Client: A tyrosine on one of the target's strands meets two helices of my minibinder at once. The target is a HIRAN domain-containing protein from Zavarzinia, possibly just one domain of it.

Target: MRNVDGSSRQQILTRCRAGDPVELRPEPTNPHDSNAVAVYVSGRQVGYVSRQKAPRILRDIECSRIIFVSVYKVSGGTKEKPSRGIVLYVAVRA

Starting binder: SEPFYAVFQNENPGEGDEEDEEEEEDEEDREIMKKIASLLESSSSEEEFLEKFREFLRENGLEDDEDLIEFGRKMIKMYLEAMASA

Here is the predicted structure of the unmutated complex.
């Protein structure tokens, strides 16, 4: 999948490393999912927060509970799962 | 309430197939993330954090994993920056 500027999300994911800072951008007007939360690394979108976690993320953003978000690891890119993804570490205040 | 949680990223909005859900953090990853969260709360400097984190890694046979060490270093830096801005 490509971003509006033509950049490949899969190419961006190949450059992501553990510890990279992540920005989360809610998309409340997204026609496919009003709970959509876009995931940005280095100013470029790599995808969306999983459907199961999006409602919690939105609540934590609204309540200002998120301290930072970081890449924990890059997944996939193997023969068995050639499509890459990332696992995010979301640090929250109690 | 937990001081952290892991989130998977998907390419399309609203996606969350059953395979990705079952590939959530494995037990080792969960334990590492729990330790990092504990050390973030209890450390007042990068040096203190890294000393304790390296000891944890050594106790678990992970002392040679330079990527984990660098991840930990970035985490304490982001945490301290966030706390300084509050």
């Amino acid at each position: 999948m490509r971003n509006v500027d033509g950049s490949s999300r899969q190419q961006i994911l190949t450059r992501c490393r553990a510890g990279d800072p992540v920005e989360l951008r809610p998309e409340p007007t997204n026609p496919h999912d009003s709970n959509a939360v876009a995931v940005y690394v280095s100013g470029r979108q790599v995808g969306y927060v999983s459907r199961q976690k999006a409602p919690r993320i939105l609540r934590d953003i609204e309540c200002s509970r998120i301290i930072f978000v970081s890449v924990y690891k890059v997944s996939g890119g193997t023969k068995e799962k050639p499509s890459r993804g990332i696992v995010l570490y979301v640090a929250v205040r109690a | 309430s937990e001081p952290f949680y892991a989130v998977f990223q998907n390419e399309n909005p609203g996606e969350g197939d059953e395979e990705d859900e079952e590939e959530e953090e494995d037990e080792e990853d969960r334990e590492i993330m729990k330790k990092i969260a504990s050390l973030l709360e209890s450390s007042s400097s990068e040096e203190e954090f890294l000393e304790k984190f390296r000891e944890f890694l050594r106790e678990n046979g992970l002392e040679d994993d330079e990527d984990l060490i660098e991840f930990g270093r970035k985490m304490i830096k982001m945490y301290l920056e966030a706390m300084a801005s509050a």

Consultant: That is the target's Y72, touched by binder helices 1 and 3, while binder strand 1 pairs with target strands through its backbone. Every structure and outcome here is computed, with no experimental check.

Client: Each step mutates the running best. What does E2->L + Q9->A + E11->L + E15->A do?

Consultant: Predicted affinity is lower, so the start stays. In the binder's strand, A9 still pairs with target I86 but lacks glutamine's side-chain hydrogen bonds. In the following loop, L11 loses the hydrogen bond to target Q10. Positions 2 and 15 only graze the target, and no single mutation can be blamed.

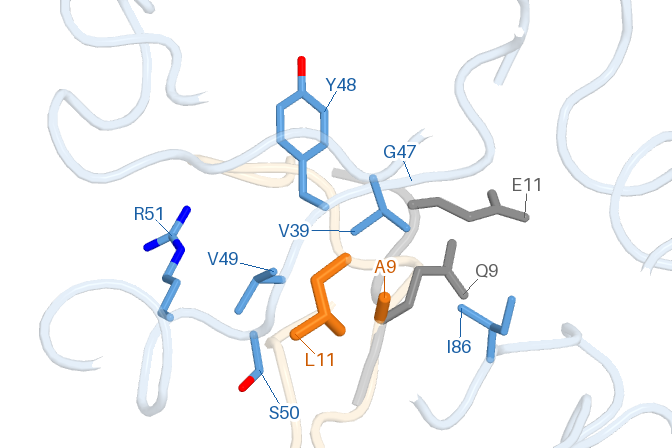
Q9->A and E11->L near target V39, Y48 and I86, with old side chains gray, new ones orange and target residues blue. Throughout, dashed lines are the polar contacts of just the one model drawn; some don't hold up in repeat predictions, and the text doesn't count them.

Client: And V7->P, in the strand?

Consultant: Predicted affinity is about the same, and ties are not carried forward. Valine lies against target V49, K53 and V90 and pairs with L88. Proline, which has no backbone NH, only brushes target S50 and I86. The contacts don't clearly explain this tolerance.

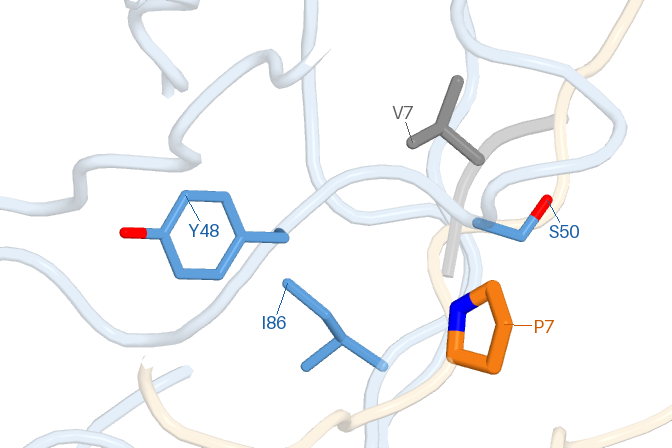
V7->P near target Y48, S50 and I86, with the old binder overlaid on the new pose.

Client: What about Y5->F + D20->A + D29->Y + K74->L?

Consultant: That is a far poorer predicted binder, and it is dropped. Without its hydroxyl, binder residue 5 loses the hydrogen bond to target D60 and shifts to L88. Binder Y29 still touches target Y72 but gives up aspartate's hydrogen bond there and its salt bridge to K73. These polar losses may matter, though none is isolated.

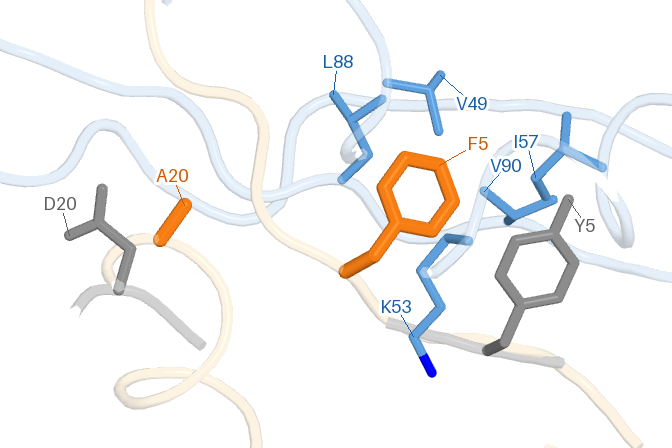
Y5->F and D20->A with target K53, L88 and V90, the old binder overlaid on the new pose.

Client: E21->F, in the acidic loop?

Consultant: Predicted affinity holds level. The side chain exchanges contact with target Q52 for S83, which suggests an aromatic ring has little to gain here.

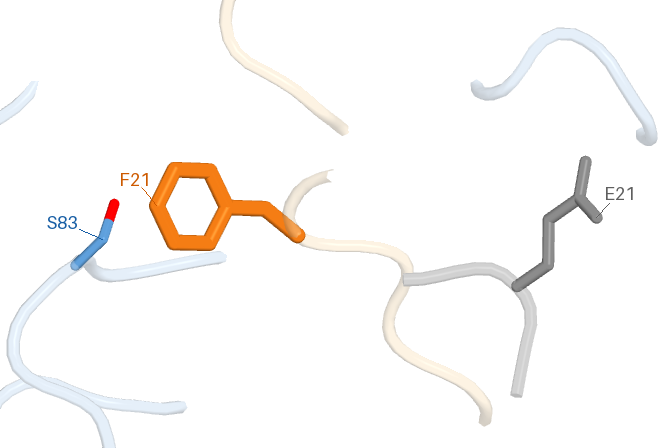
E21->F beside target S83, with the old binder overlaid on the new pose.

Client: How does F4->H fare?

Consultant: It is neither a better nor a poorer predicted binder. This strand residue leaves target Y89 for R56 and V92 and hydrogen-bonds to D60, perhaps an even trade.

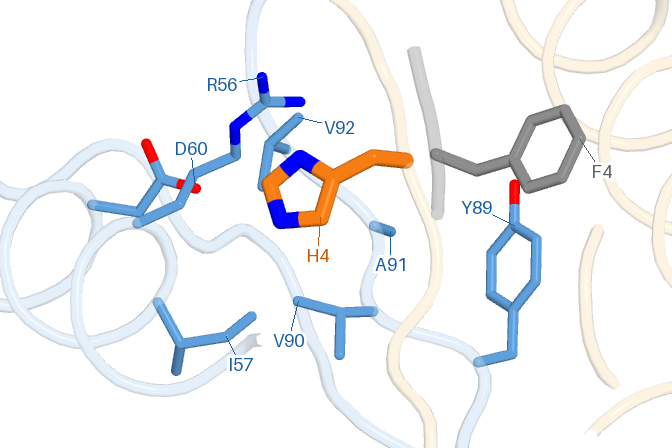
F4->H with target R56, D60, Y89 and V92.

Client: What happens with Y5->D?

Consultant: Predicted affinity hardly moves. Tyrosine rests against target R56, I57, V90 and V92 and bonds to D60. Aspartate instead forms a salt bridge with target K53, which may compensate, along with new contacts from the binder's acidic loop.

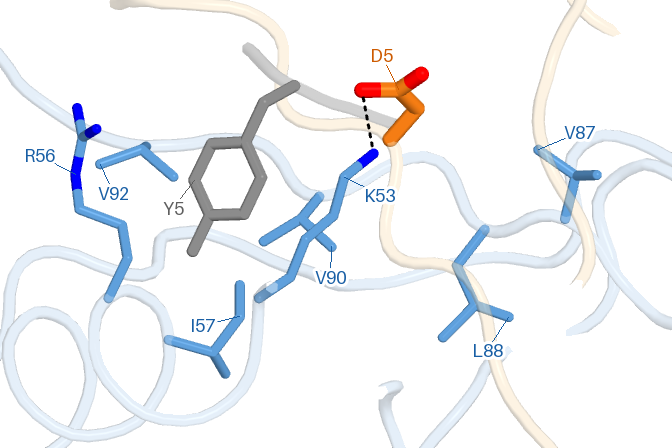
Y5->D with target K53, R56, I57 and V90.

Client: And the opposite charge, Y5->R?

Consultant: Predicted affinity is again similar, so Y5 stays. Arginine preserves backbone pairing with target V90 and forms a salt bridge to D60, but sits near the positive R56. Attraction and repulsion may cancel.

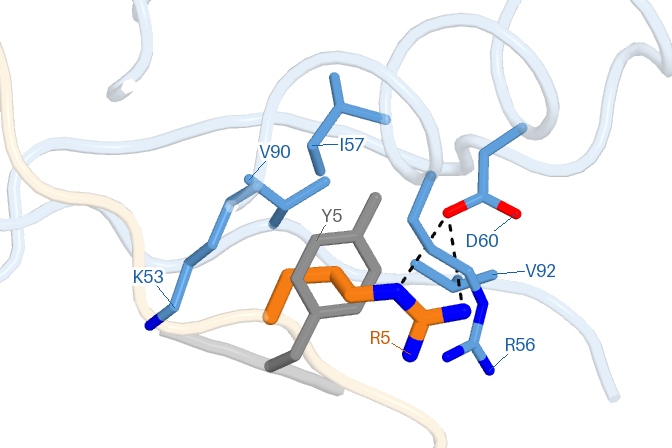
R5 from Y5->R with target R56, I57, D60 and V92.

Client: What does M75->N do in helix 3?

Consultant: It gives a better predicted binder, which becomes the running best. Methionine leans on target F68 and Y89. Asparagine keeps the F68 contact and adds a hydrogen bond to target S70, so giving that hydroxyl a polar partner plausibly explains the gain.

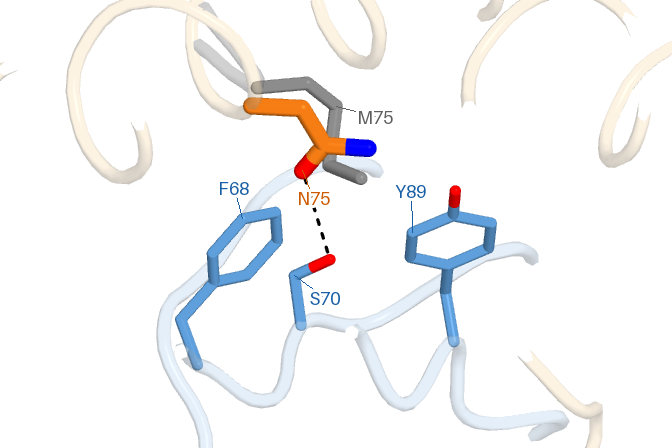
M75->N with target F68, S70 and Y89.

Client: Next, E21->Q + E22->D + I32->A + Y79->F?

Consultant: Predicted affinity is much lower, and the set is discarded. The mutated positions show no clear cause: binder F79, for instance, still meets target I67 and F68. Elsewhere, binder P3 and A6 lose backbone hydrogen bonds to target V92 and K53, so the effect may be indirect.

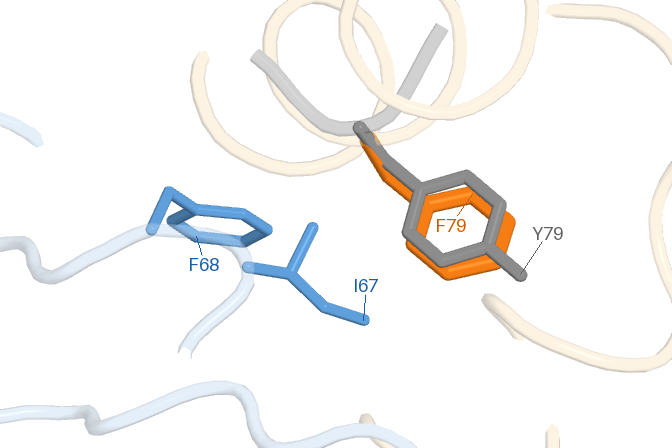
Y79->F beside target I67 and F68.

Client: How about E70->R, in helix 3?

Consultant: Predicted affinity is higher, and R70 joins N75 in the running best. Glutamate scarcely reaches target A18. Arginine lies along target R17, hydrogen-bonds to the A18 backbone and forms a salt bridge with D20, which binder K74 gives up. A long, positive hydrogen-bond donor seems to suit this target loop.

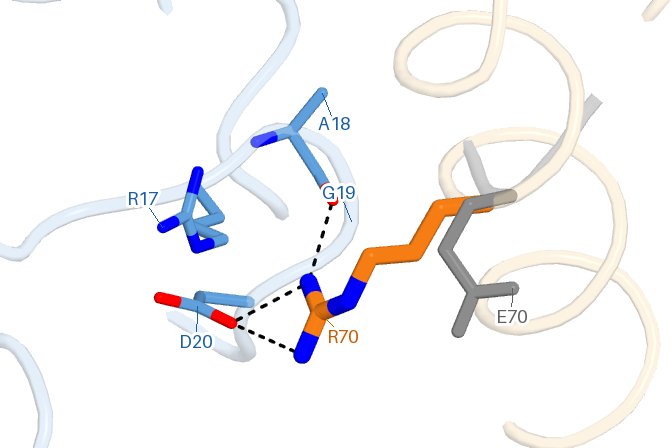
E70->R with target R17, A18, G19 and D20.

Client: And P3->N + Q9->A + P13->M + I36->V?

Consultant: This is a better predicted binder, and all four are carried forward. In the binder's loop, M13 keeps proline's contact with target Y48 and trades H32 for D33 and A36, possibly fitting better through its flexibility. Binder N3 and A9 retain backbone pairing with target V92 and I86, although glutamine's side-chain contacts vanish. Binder V36 remains peripheral. The credit belongs to the set.

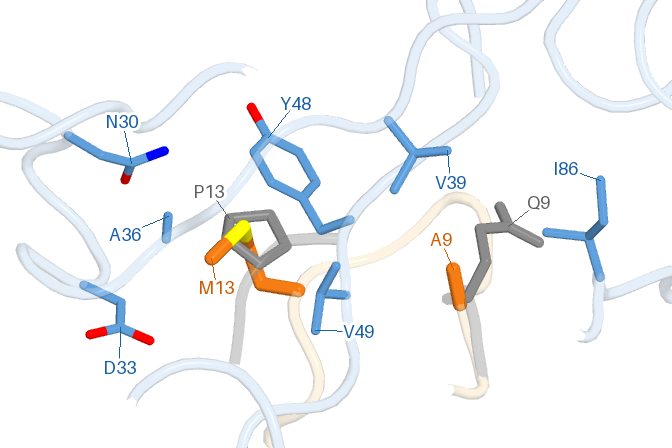
Q9->A and P13->M with target D33, A36, Y48 and I86.

Client: What comes of F4->L + E11->K + D29->S + Y79->L?

Consultant: Predicted affinity is far lower, so the running best stands. Binder E11 hydrogen-bonds with target M1, R9 and Q10, whereas lysine merely touches Q10. Binder S29 replaces the salt bridge to target K73 with a hydrogen bond. Both leucines keep their predecessors' partners, so the lost acids are suspects, but unproven ones.

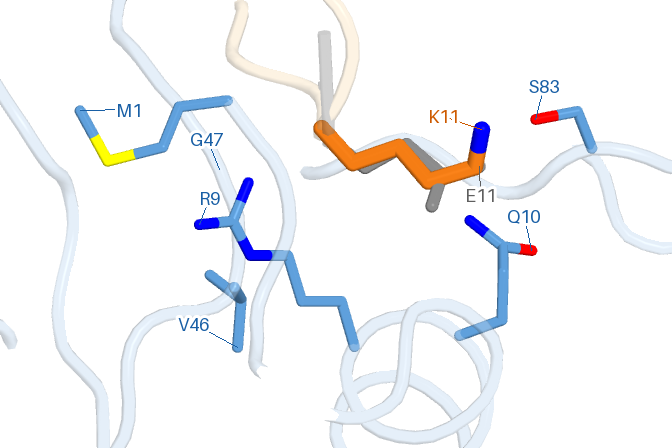
E11->K with target M1, R9 and Q10.

Client: N3->M + F8->Y + G14->E + A82->V?

Consultant: Predicted affinity is essentially unchanged, and none is kept. Binder positions 3 and 8 hold their backbone pairing. Binder E14 loses glycine's hydrogen bond to target R51, while V82 settles against target I67, so small effects may offset one another.

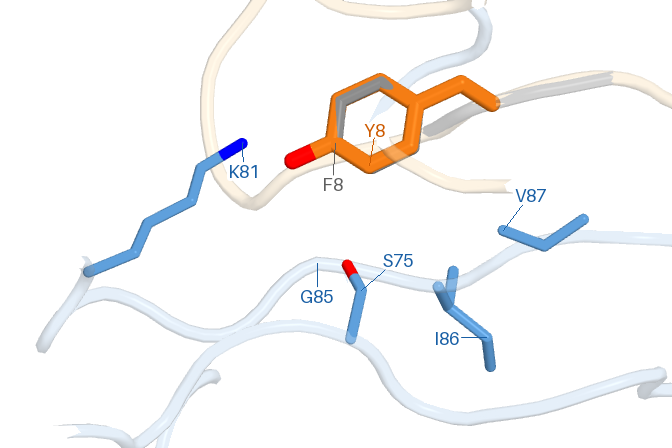
F8->Y with target G85, I86 and V87.

Client: What about N3->H alone?

Consultant: It is a comparable predicted binder, so N3 stays. Histidine adds contact with target A94 and pairs with V92 just as proline, asparagine and methionine can. This position seems to work mainly through its backbone.

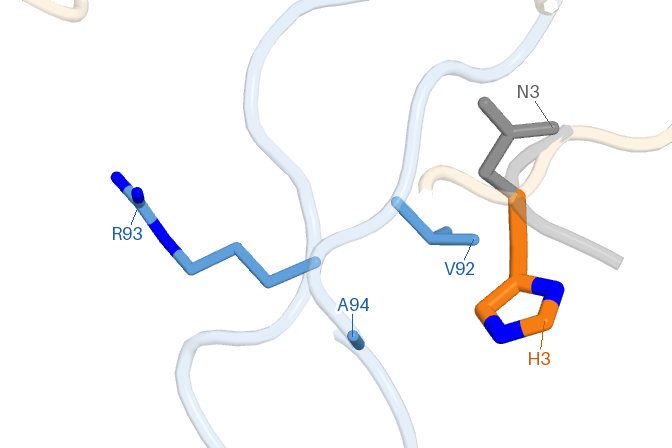
N3->H beside target V92, R93 and A94.

Client: And A9->W, in the strand?

Consultant: Predicted affinity is lower, and alanine stays. Tryptophan reaches target L13, V39, V46 and G47, but its backbone pairing with I86 disappears, and binder F8 slips off target G85 and I86. The bulky ring probably disturbs the strand more than its contacts repay.

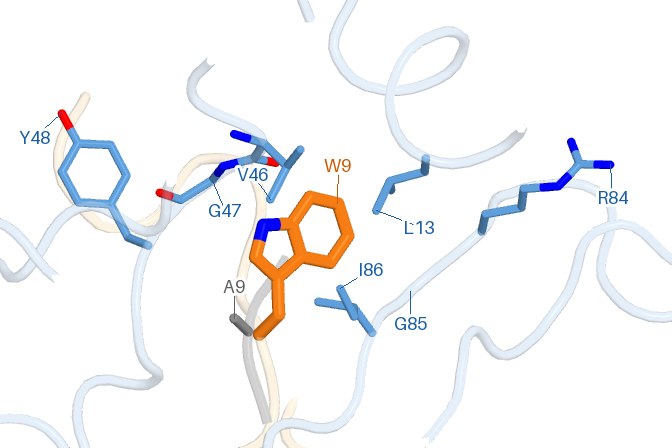
A9->W with target L13, V46, G47 and I86.

Client: How does V7->W + E22->S + F71->Y + M83->W turn out?

Consultant: It is a much poorer predicted binder and is set aside. Binder W7 loses pairing with target L88, S22 lets go of target S50 and Q52, and W83 leaves target I67. Binder Y71 keeps the same neighbours. Proline at position 7 also loses that pairing without penalty, so bulk or the other mutations may be responsible.

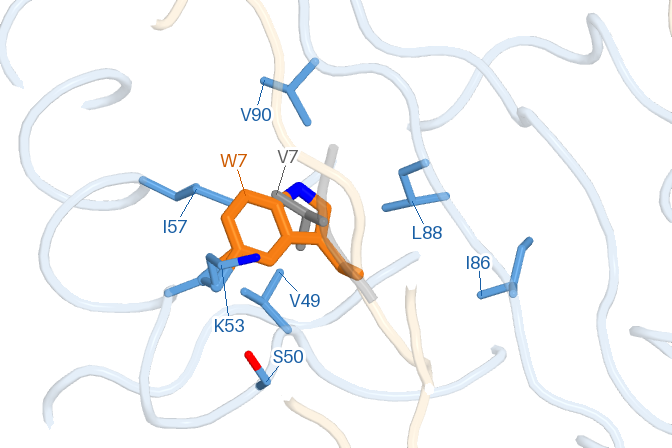
V7->W with target K53, I57, L88 and V90.

Client: Which design is best overall?

Consultant: The one carrying P3->N + Q9->A + P13->M + I36->V + E70->R + M75->N. Its predicted affinity is far higher than the start's, and its interface is modelled with confidence.

Final binder: SENFYAVFANENMGEGDEEDEEEEEDEEDREIMKKVASLLESSSSEEEFLEKFREFLRENGLEDDEDLIRFGRKNIKMYLEAMASA

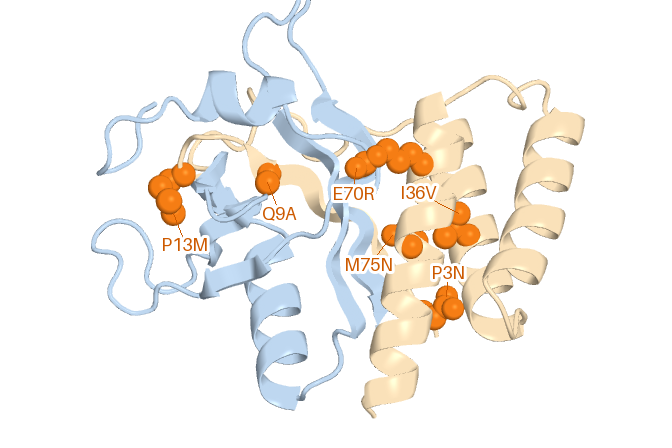
The final complex, with the target pale blue, the binder pale orange and side chains that differ from the start as orange spheres.

Client: So what does this target want from a binder?

Consultant: The predictions favor backbone pairing from binder positions 3 to 10 with target Y48, S50 and the stretch from I86 to V92. Positions 3, 4, 5 and 7 each tolerate some change. On the helices, hydrophobic M33, F71, M78, Y79 and M83 cover the target surface around I67, F68, Y72 and Y89.

The clearest predicted gains come from matched polar groups: asparagine at binder 75 for target S70, and arginine at binder 70 for target A18 and D20. Alanine at 9 and methionine at 13 are favored only as part of a set. The predictions argue against tryptophan at 9 and, less certainly because those mutations come in groups, against tryptophan at 7 or removing the binder's acids at 11 and 29.